# Editing a minibinder against bacterial ribosomal protein bL12

The target is a bacterial protein containing a large ribosomal subunit protein bL12 C-terminal domain.

Target sequence: MFGSSKQLQAQQAHIARLEEEVRGLRGLVKRLADRADVGPEELEELRAQLRPAFPPRVDELIAQDQLIAAIKEYRTATGAGLKEAKDVVEARRDGLR

Starting binder sequence: SKELEAKLDALSEDAIAKVRKVLAEGGPDAEAKITKVANEFIYQASKVLSKFGVLTDESLEKAGIKLIKRIKPVSDKAAAIAEKAFDDFFN

Modelled complex:
Amino acid sequence: MFGSSKQLQAQQAHIARLEEEVRGLRGLVKRLADRADVGPEELEELRAQLRPAFPPRVDELIAQDQLIAAIKEYRTATGAGLKEAKDVVEARRDGLR
Amino acid sequence: SKELEAKLDALSEDAIAKVRKVLAEGGPDAEAKITKVANEFIYQASKVLSKFGVLTDESLEKAGIKLIKRIKPVSDKAAAIAEKAFDDFFN
């Protein structure tokens, strides 16, 4: 764990810079939308296109009733912890039924 | 807790019984059937651990190690197959 504290501090600083950049970009997007007369409903439709789709491989595994493999795949694709991955995969399975 | 361990032990006994049945039947699909038994155990143990609020990589891995150790006296090959299923899940 030596050295990880400096790496953690560097990562936290990098995250903070990214969060500031995202906040700035969101403000710019709002100003551009206003100037282009893009209403909040249309803007949300455009923003939804940026959301990543549910991992298609996970859906394939759920359809094959391979829930353990689906949970692993979700963790690999998203970095989620085991409990979150299990909860998400189970909810997805139940929604597809 | 004492209830948690009883539930995990029950799952292990069920898995061992299924492994014994697969080995007794034999056939070309025995390895796939043992893999399926191991995967079912992983899932069911995760449900029990989640219900008791203690589901982690470590707690699930521990439950799997206990099962593998109990399969080994029955069959080294079946234990190796089950171990591979766990390795595939965690790696």
């Amino acid at each position: 764990m030596f050295g990880s504290s400096k790496q953690l501090q560097a990562q936290q600083a990098h995250i903070a810079r990214l969060e500031e950049e995202v906040r700035g970009l969101r403000g710019l997007v709002k100003r551009l939308a206003d100037r282009a007369d893009v209403g909040p409903e249309e803007l949300e439709e455009l923003r939804a296109q940026l959301r990543p789709a549910f991992p298609p491989r996970v859906d394939e595994l759920i359809a094959q009733d391979q829930l353990i493999a689906a949970i692993k795949e979700y963790r690999t694709a998203t970095g989620a912890g085991l409990k979150e991955a299990k909860d998400v995969v189970e909810a997805r399975r139940d929604g597809l039924r | 807790s004492k209830e948690l361990e009883a539930k995990l032990d029950a799952l292990s006994e069920d898995a061992i019984a299924k492994v014994r049945k697969v080995l007794a039947e034999g056939g070309p699909d025995a390895e796939a059937k043992i893999t399926k038994v191991a995967n079912e155990f992983i899932y069911q143990a995760s449900k029990v651990l989640s219900k008791f609020g203690v589901l982690t990589d470590e707690s699930l891995e521990k439950a799997g190690i206990k099962l593998i150790k109990r399969i080994k006296p029955v069959s080294d090959k079946a234990a190796a197959i089950a171990e591979k299923a766990f390795d595939d899940f965690f790696n």

All structures and binding effects described here are computed, not measured.

## Trial 1: Leu55 to Phe

Changing Leu55, in a binder loop, to Phe lowers predicted affinity. The edit puts an aromatic ring in place of a branched aliphatic side chain. Neither version docks in a reliable pose, so contacts cannot explain the loss.

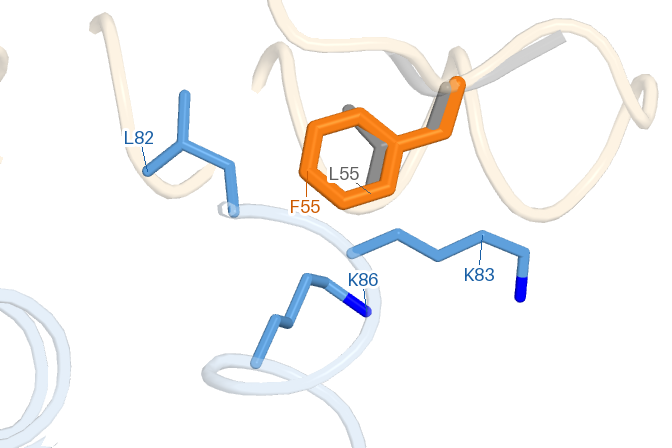
Leu55 to Phe near target Leu82, Lys83 and Lys86, with the parent overlaid on the new pose; old side chains are gray, new ones orange and target residues blue. In every panel, a dashed line is a polar contact in that particular model; the discussion ignores those that don't recur across predictions.

## Trial 2: Tyr43 to Phe

With Phe replacing Tyr43 in binder helix 2, the modelled interaction gets weaker. The ring stays, but the hydroxyl that can form hydrogen bonds is gone. Both poses are too uncertain to identify a lost partner.

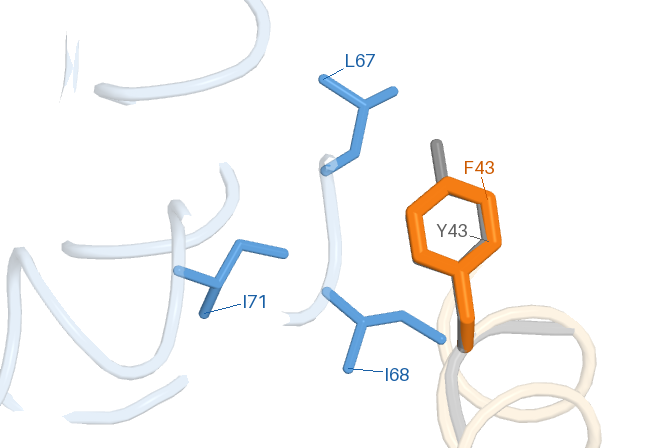
Tyr43 to Phe near target Leu67, Ile68 and Ile71, with the parent overlaid on the new pose.

## Trial 3: Ile42 to Arg

Arg in place of Ile42, also in helix 2, is predicted to diminish binding. A long, charged side chain may be unsuitable at this hydrophobic position, though there is no dependable pose to check this against.

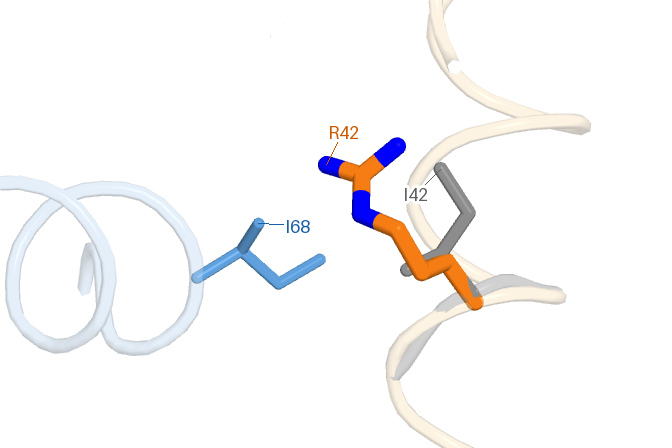
Ile42 to Arg near target Ile68, with the parent overlaid on the new pose.

## Trial 4: Leu60 to Ile

Predicted affinity is lower when Leu60 in binder helix 3 becomes Ile. The side chain keeps its size but branches closer to the backbone. Docking remains uncertain for both sequences.

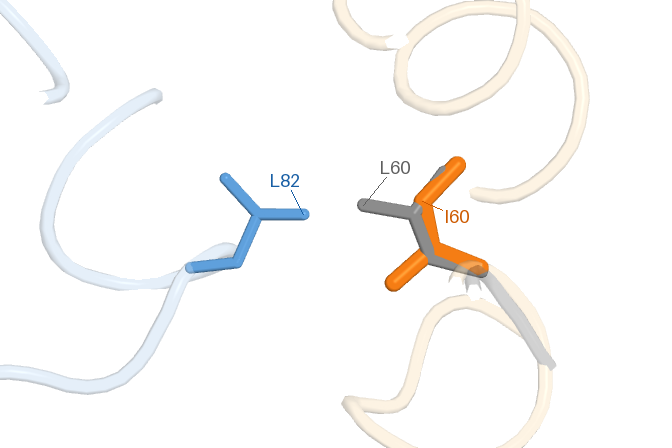
Leu60 to Ile near target Leu82, with the parent overlaid on the new pose.

## Trial 5: Phe89 to Tyr

Swapping Phe89 in binder helix 4 for Tyr weakens the modelled interaction. The added hydroxyl makes the ring longer and more polar, but the poses are too unreliable to show what it meets.

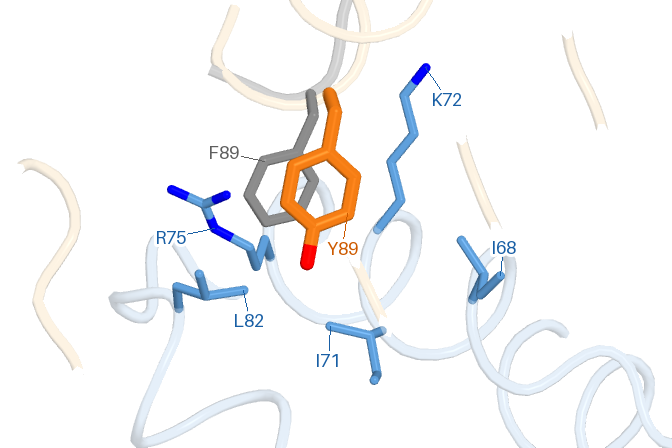
Phe89 to Tyr near target Ile68, Ile71, Lys72, Arg75 and Leu82, with the parent overlaid on the new pose.

## Trial 6: Phe89 to Gln

Gln at binder position 89 gives lower predicted affinity. Both replacements for Phe add polarity, which suggests a preference for a nonpolar side chain, although again no pose is trustworthy. The starting design remains the parent sequence.

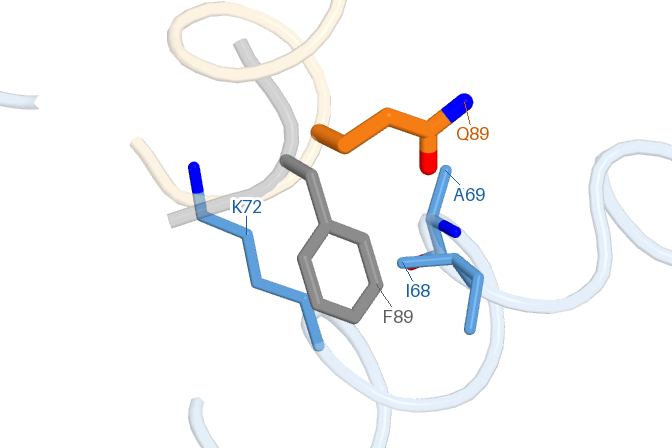
Phe89 to Gln near target Ile68, Ala69 and Lys72, with the parent overlaid on the new pose.

## Trial 7: Ser12 to Ile

Replacing Ser12 in binder helix 1 with Ile is predicted to boost binding. The complex now has a credible pose, yet Ile12 makes no consistent contact with the target. The effect is presumably indirect, perhaps through firmer packing within the binder. Ile12 joins the parent sequence.

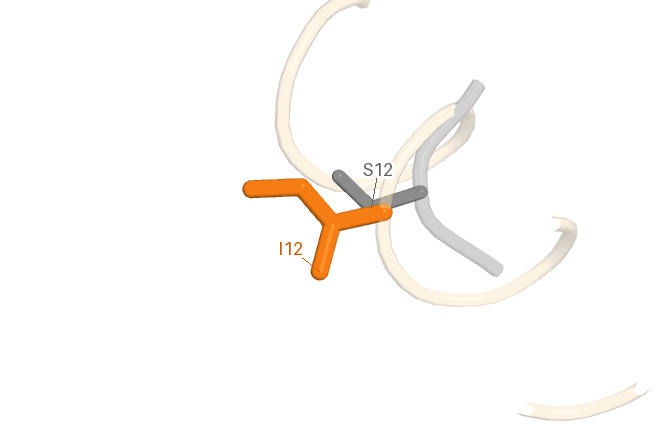
Ser12 to Ile, with no target residue close enough to draw.

## Trial 8: Ser46 to Asp

The modelled interaction gets much weaker when Ser46 in binder helix 2 becomes Asp. Ser46 rests against target Lys86, so an acid might seem a natural partner, but the variant no longer docks reliably. One possibility is that the site is too enclosed for a carboxylate, which is costly to strip of water.

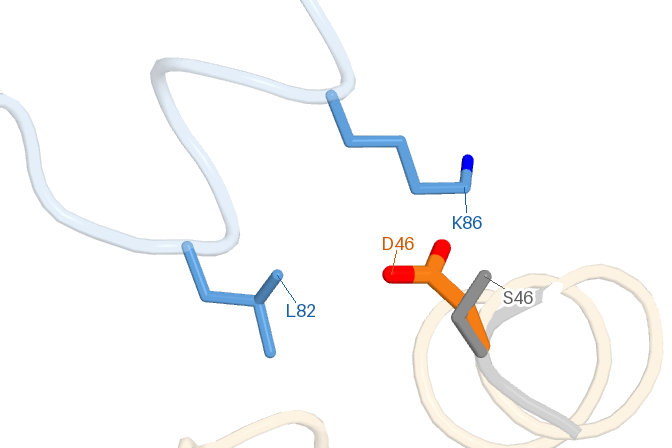
Ser46 to Asp near target Leu82 and Lys86, with the variant overlaid on the parent's pose.

## Trial 9: Thr56 to Trp

Trp in place of Thr56, in a binder loop, sharply lowers predicted affinity. Thr56 only grazes target Leu82, and the variant has no dependable pose. The large indole may crowd the interface or distort the loop.

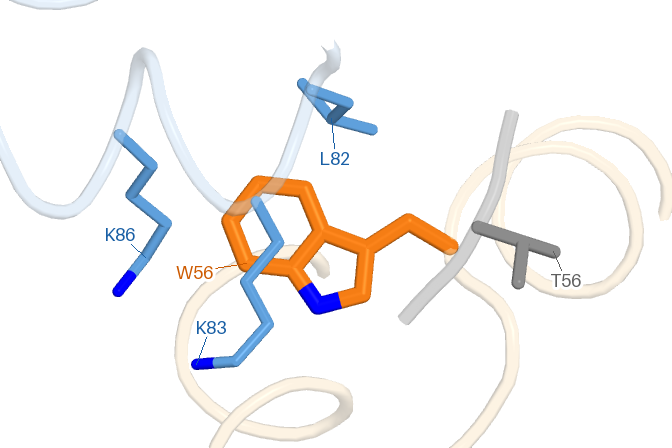
Thr56 to Trp near target Leu82, Lys83 and Lys86, with the variant overlaid on the parent's pose.

## Trial 10: Ile42 to Leu

Predicted affinity is much higher with Leu replacing Ile42 in binder helix 2. Both side chains lie against target Ile68, and the new contacts appear elsewhere. Binder Tyr43 gains a hydrogen bond to target Arg93, and the binder's terminal Asn91 gains a backbone hydrogen bond to target Lys72.

Leu keeps the hydrophobic character that Arg gave up in trial 3, and its shape may let the helix settle better against the target. Leu42 is carried forward.

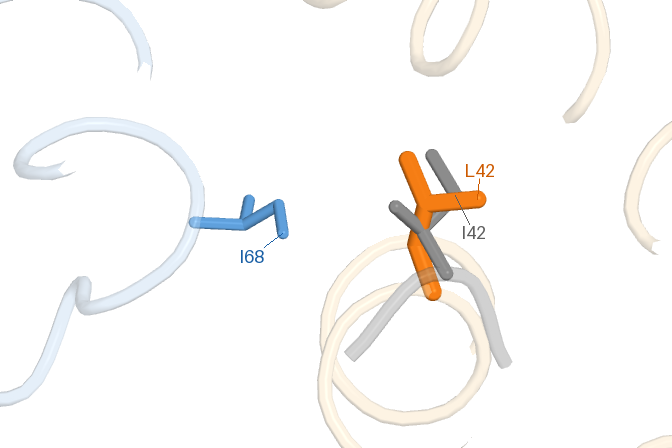
Ile42 to Leu beside target Ile68.

## Trial 11: Ala24 to Lys

Changing Ala24 in binder helix 1 to Lys leaves predicted affinity about the same. Neither residue has a lasting contact with the target, so the new charge probably faces solvent. The parent sequence keeps Ala24.

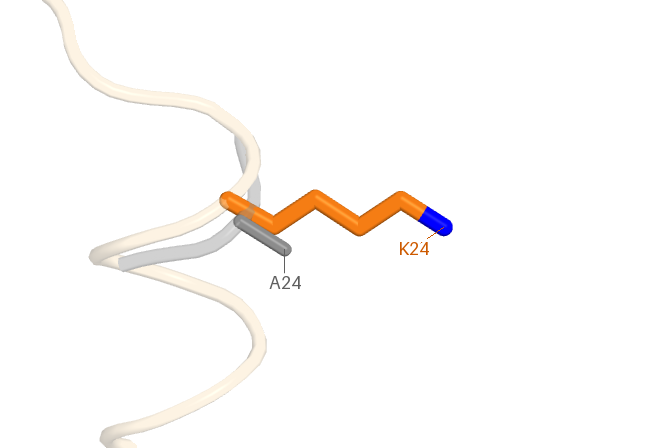
Ala24 to Lys, with no target residue close enough to draw.

## Trial 12: Phe89 to Gln

In the current parent sequence, changing Phe89 to Gln is predicted to diminish binding greatly. The helix 4 ring nestles among target Ile68, Ile71, Lys72 and Leu82, and with Gln the pose becomes unreliable. Phe likely acts as a hydrophobic anchor, a reading that also fits the earlier predicted losses with Tyr and Gln.

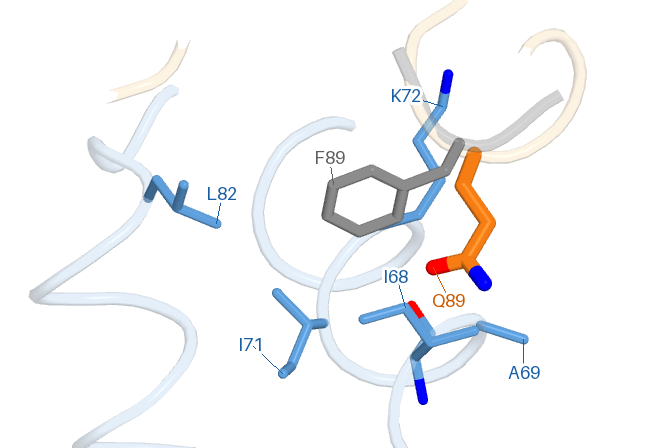
Phe89 to Gln near target Ile68, Ala69, Ile71, Lys72 and Leu82, with the variant overlaid on the parent's pose.

## Trial 13: Ser50 to Asp

The modelled interaction gets stronger with Asp replacing Ser50 in binder helix 2. Ser only brushes target Lys83 and Lys86, whereas Asp forms salt bridges with both and packs against Lys86. It also sits near the negative charge of target Asp87, but the two lysines appear to outweigh that repulsion. Asp50 enters the parent sequence.

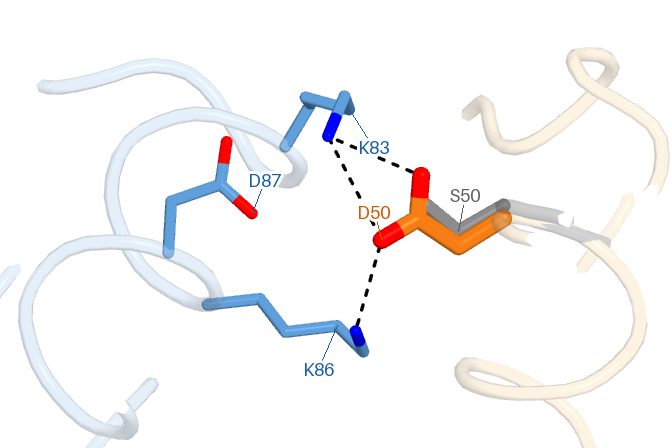
Ser50 to Asp beside target Lys83, Lys86 and Asp87.

## Trial 14: Ser46 to Ile

Ile in place of binder Ser46 makes little difference to predicted affinity. It lies against target Lys86 as Ser does, while packing is lost between binder Tyr43 and target Glu90 and between binder Lys47 and target Lys86. Since the larger Ile is tolerated, the trouble with Asp here was more likely charge than bulk. Ser46 stays.

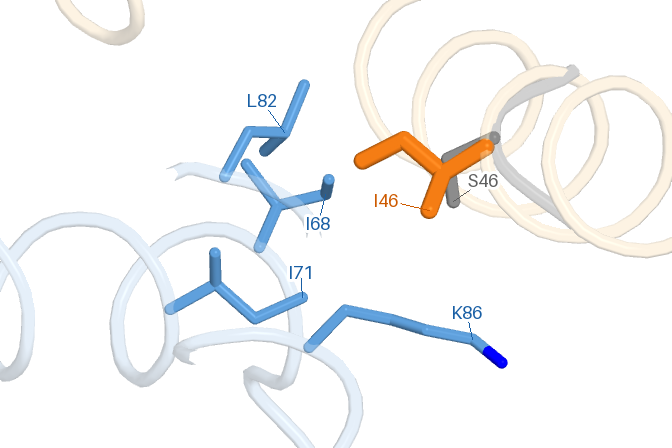
Ser46 to Ile near target Ile68, Ile71, Leu82 and Lys86, with the parent overlaid on the new pose.

## Trial 15: Leu60 to Val

Shortening Leu60 in binder helix 3 to Val lowers predicted affinity. Val still touches target Leu82, but binder Asp50 stops packing against target Lys86, and binder Asn91 loses its backbone hydrogen bond to target Lys72. The altered side chain may shift how the whole binder sits. Leu60 is retained.

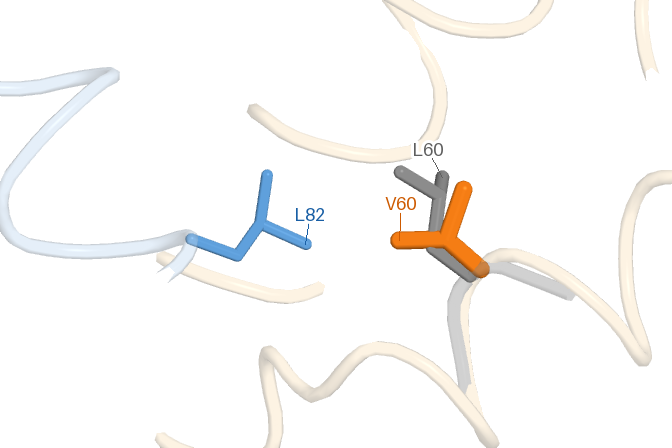
Leu60 to Val beside target Leu82.

## Trial 16: Ile68 to Val

The modelled interaction is essentially unchanged when the binder's own Ile68, in helix 3, becomes Val. Neither side chain regularly touches the target, and losing one methyl group seems to be tolerated. The edit is not kept.

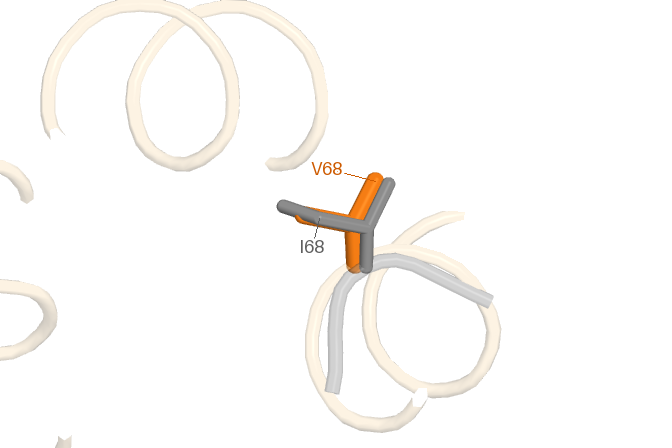
Binder Ile68 to Val, with no target residue close enough to draw.

## Trial 17: Leu60 to Ile

Ile at binder position 60 is predicted to diminish binding in the current parent sequence. Both Leu and Ile meet target Leu82, so the contacts alone do not explain the drop. Ile and Val both branch at the beta carbon, which may suit this helix and its packing less well than Leu's shape does. Leu60 stays.

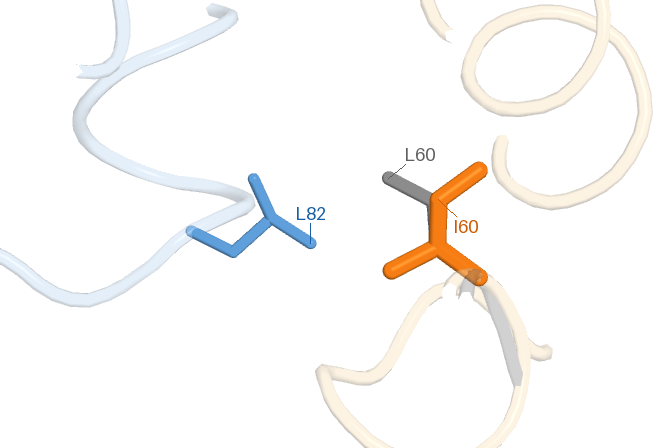
Leu60 to Ile beside target Leu82.

## Trial 18: Ile71 to Leu

Predicted affinity holds roughly level after the binder's Ile71, in helix 3, is changed to Leu. Neither isomer makes a persistent target contact, which may be why branching matters little here. The parent sequence is unchanged.

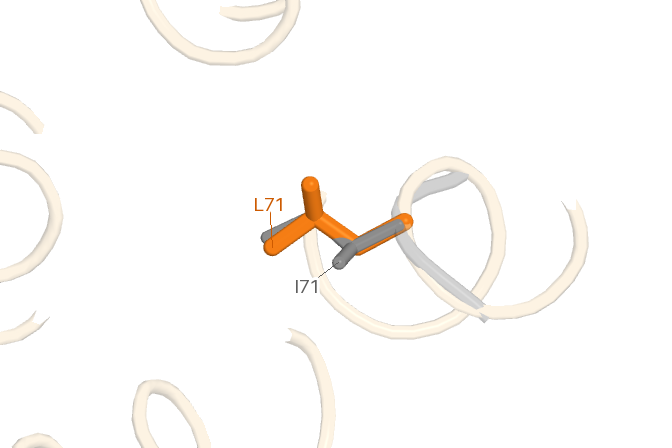
Binder Ile71 to Leu, with no target residue close enough to draw.

## Trial 19: Ala6 to Lys

Lys replacing Ala6 in binder helix 1 has no clear effect on predicted binding. Neither residue engages the target consistently. Binder Tyr43 loses its packing against target Glu90, apparently at little cost. The edit is not carried forward.

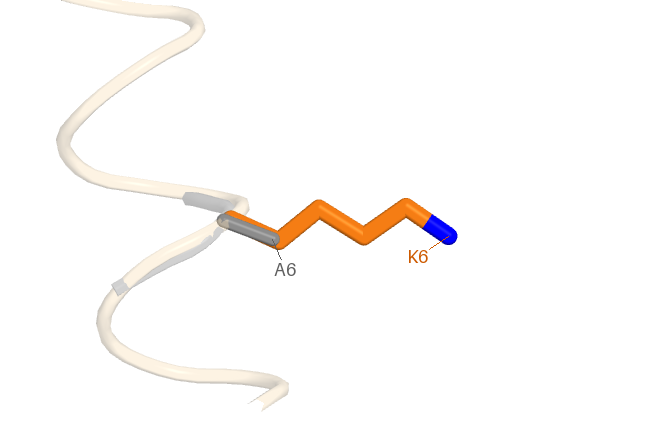
Ala6 to Lys, with no target residue close enough to draw.

## The final design

The best design combines Ser12 to Ile, Ile42 to Leu and Ser50 to Asp. Its predicted affinity is much higher than that of the starting design, and its interface is modelled with confidence.

Final binder sequence: SKELEAKLDALIEDAIAKVRKVLAEGGPDAEAKITKVANEFLYQASKVLDKFGVLTDESLEKAGIKLIKRIKPVSDKAAAIAEKAFDDFFN

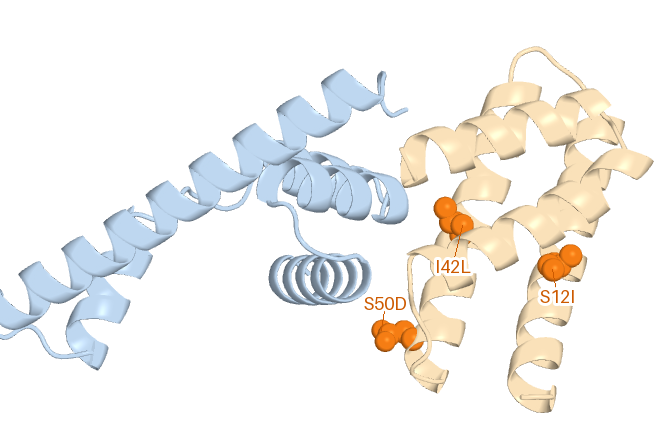
The whole final complex, with the target pale blue, the binder pale orange and the side chains that differ from the start as orange spheres.

## What this target wants from a binder

The predictions favor nonpolar side chains of the right shape against target Ile68, Ile71 and Leu82. Binder Phe89 touches all three, as well as target Lys72. Leu is the preferred residue tried at binder position 42, against target Ile68, and at position 60, against target Leu82. Binder Leu55 adds packing against target Leu82 and Lys83. Binder Tyr43 covers target Leu67, Ile68 and Ile71 and hydrogen bonds to target Glu90 and Arg93, which may explain its advantage over Phe.

Around this patch, the models favor an acid at binder position 50, bridging target Lys83 and Lys86, and an uncharged residue at position 46. Binder Asp57 also forms a salt bridge with target Arg75, and binder residues 88, 89 and 91 make backbone hydrogen bonds to target Lys72, though these contacts were not tested on their own. Away from the interface, Ile is favored over Ser at binder position 12, while the edits at 6, 24, 68 and 71 make little predicted difference.

The predictions argue against charge at binder positions 42 and 46, added polarity at 89, beta branching at 60, large aromatic rings at loop positions 55 and 56, and removal of the Tyr43 hydroxyl. The evidence is least secure for Arg42, Phe43, Phe55 and Tyr89, which were tried only before the binder had a reliable pose.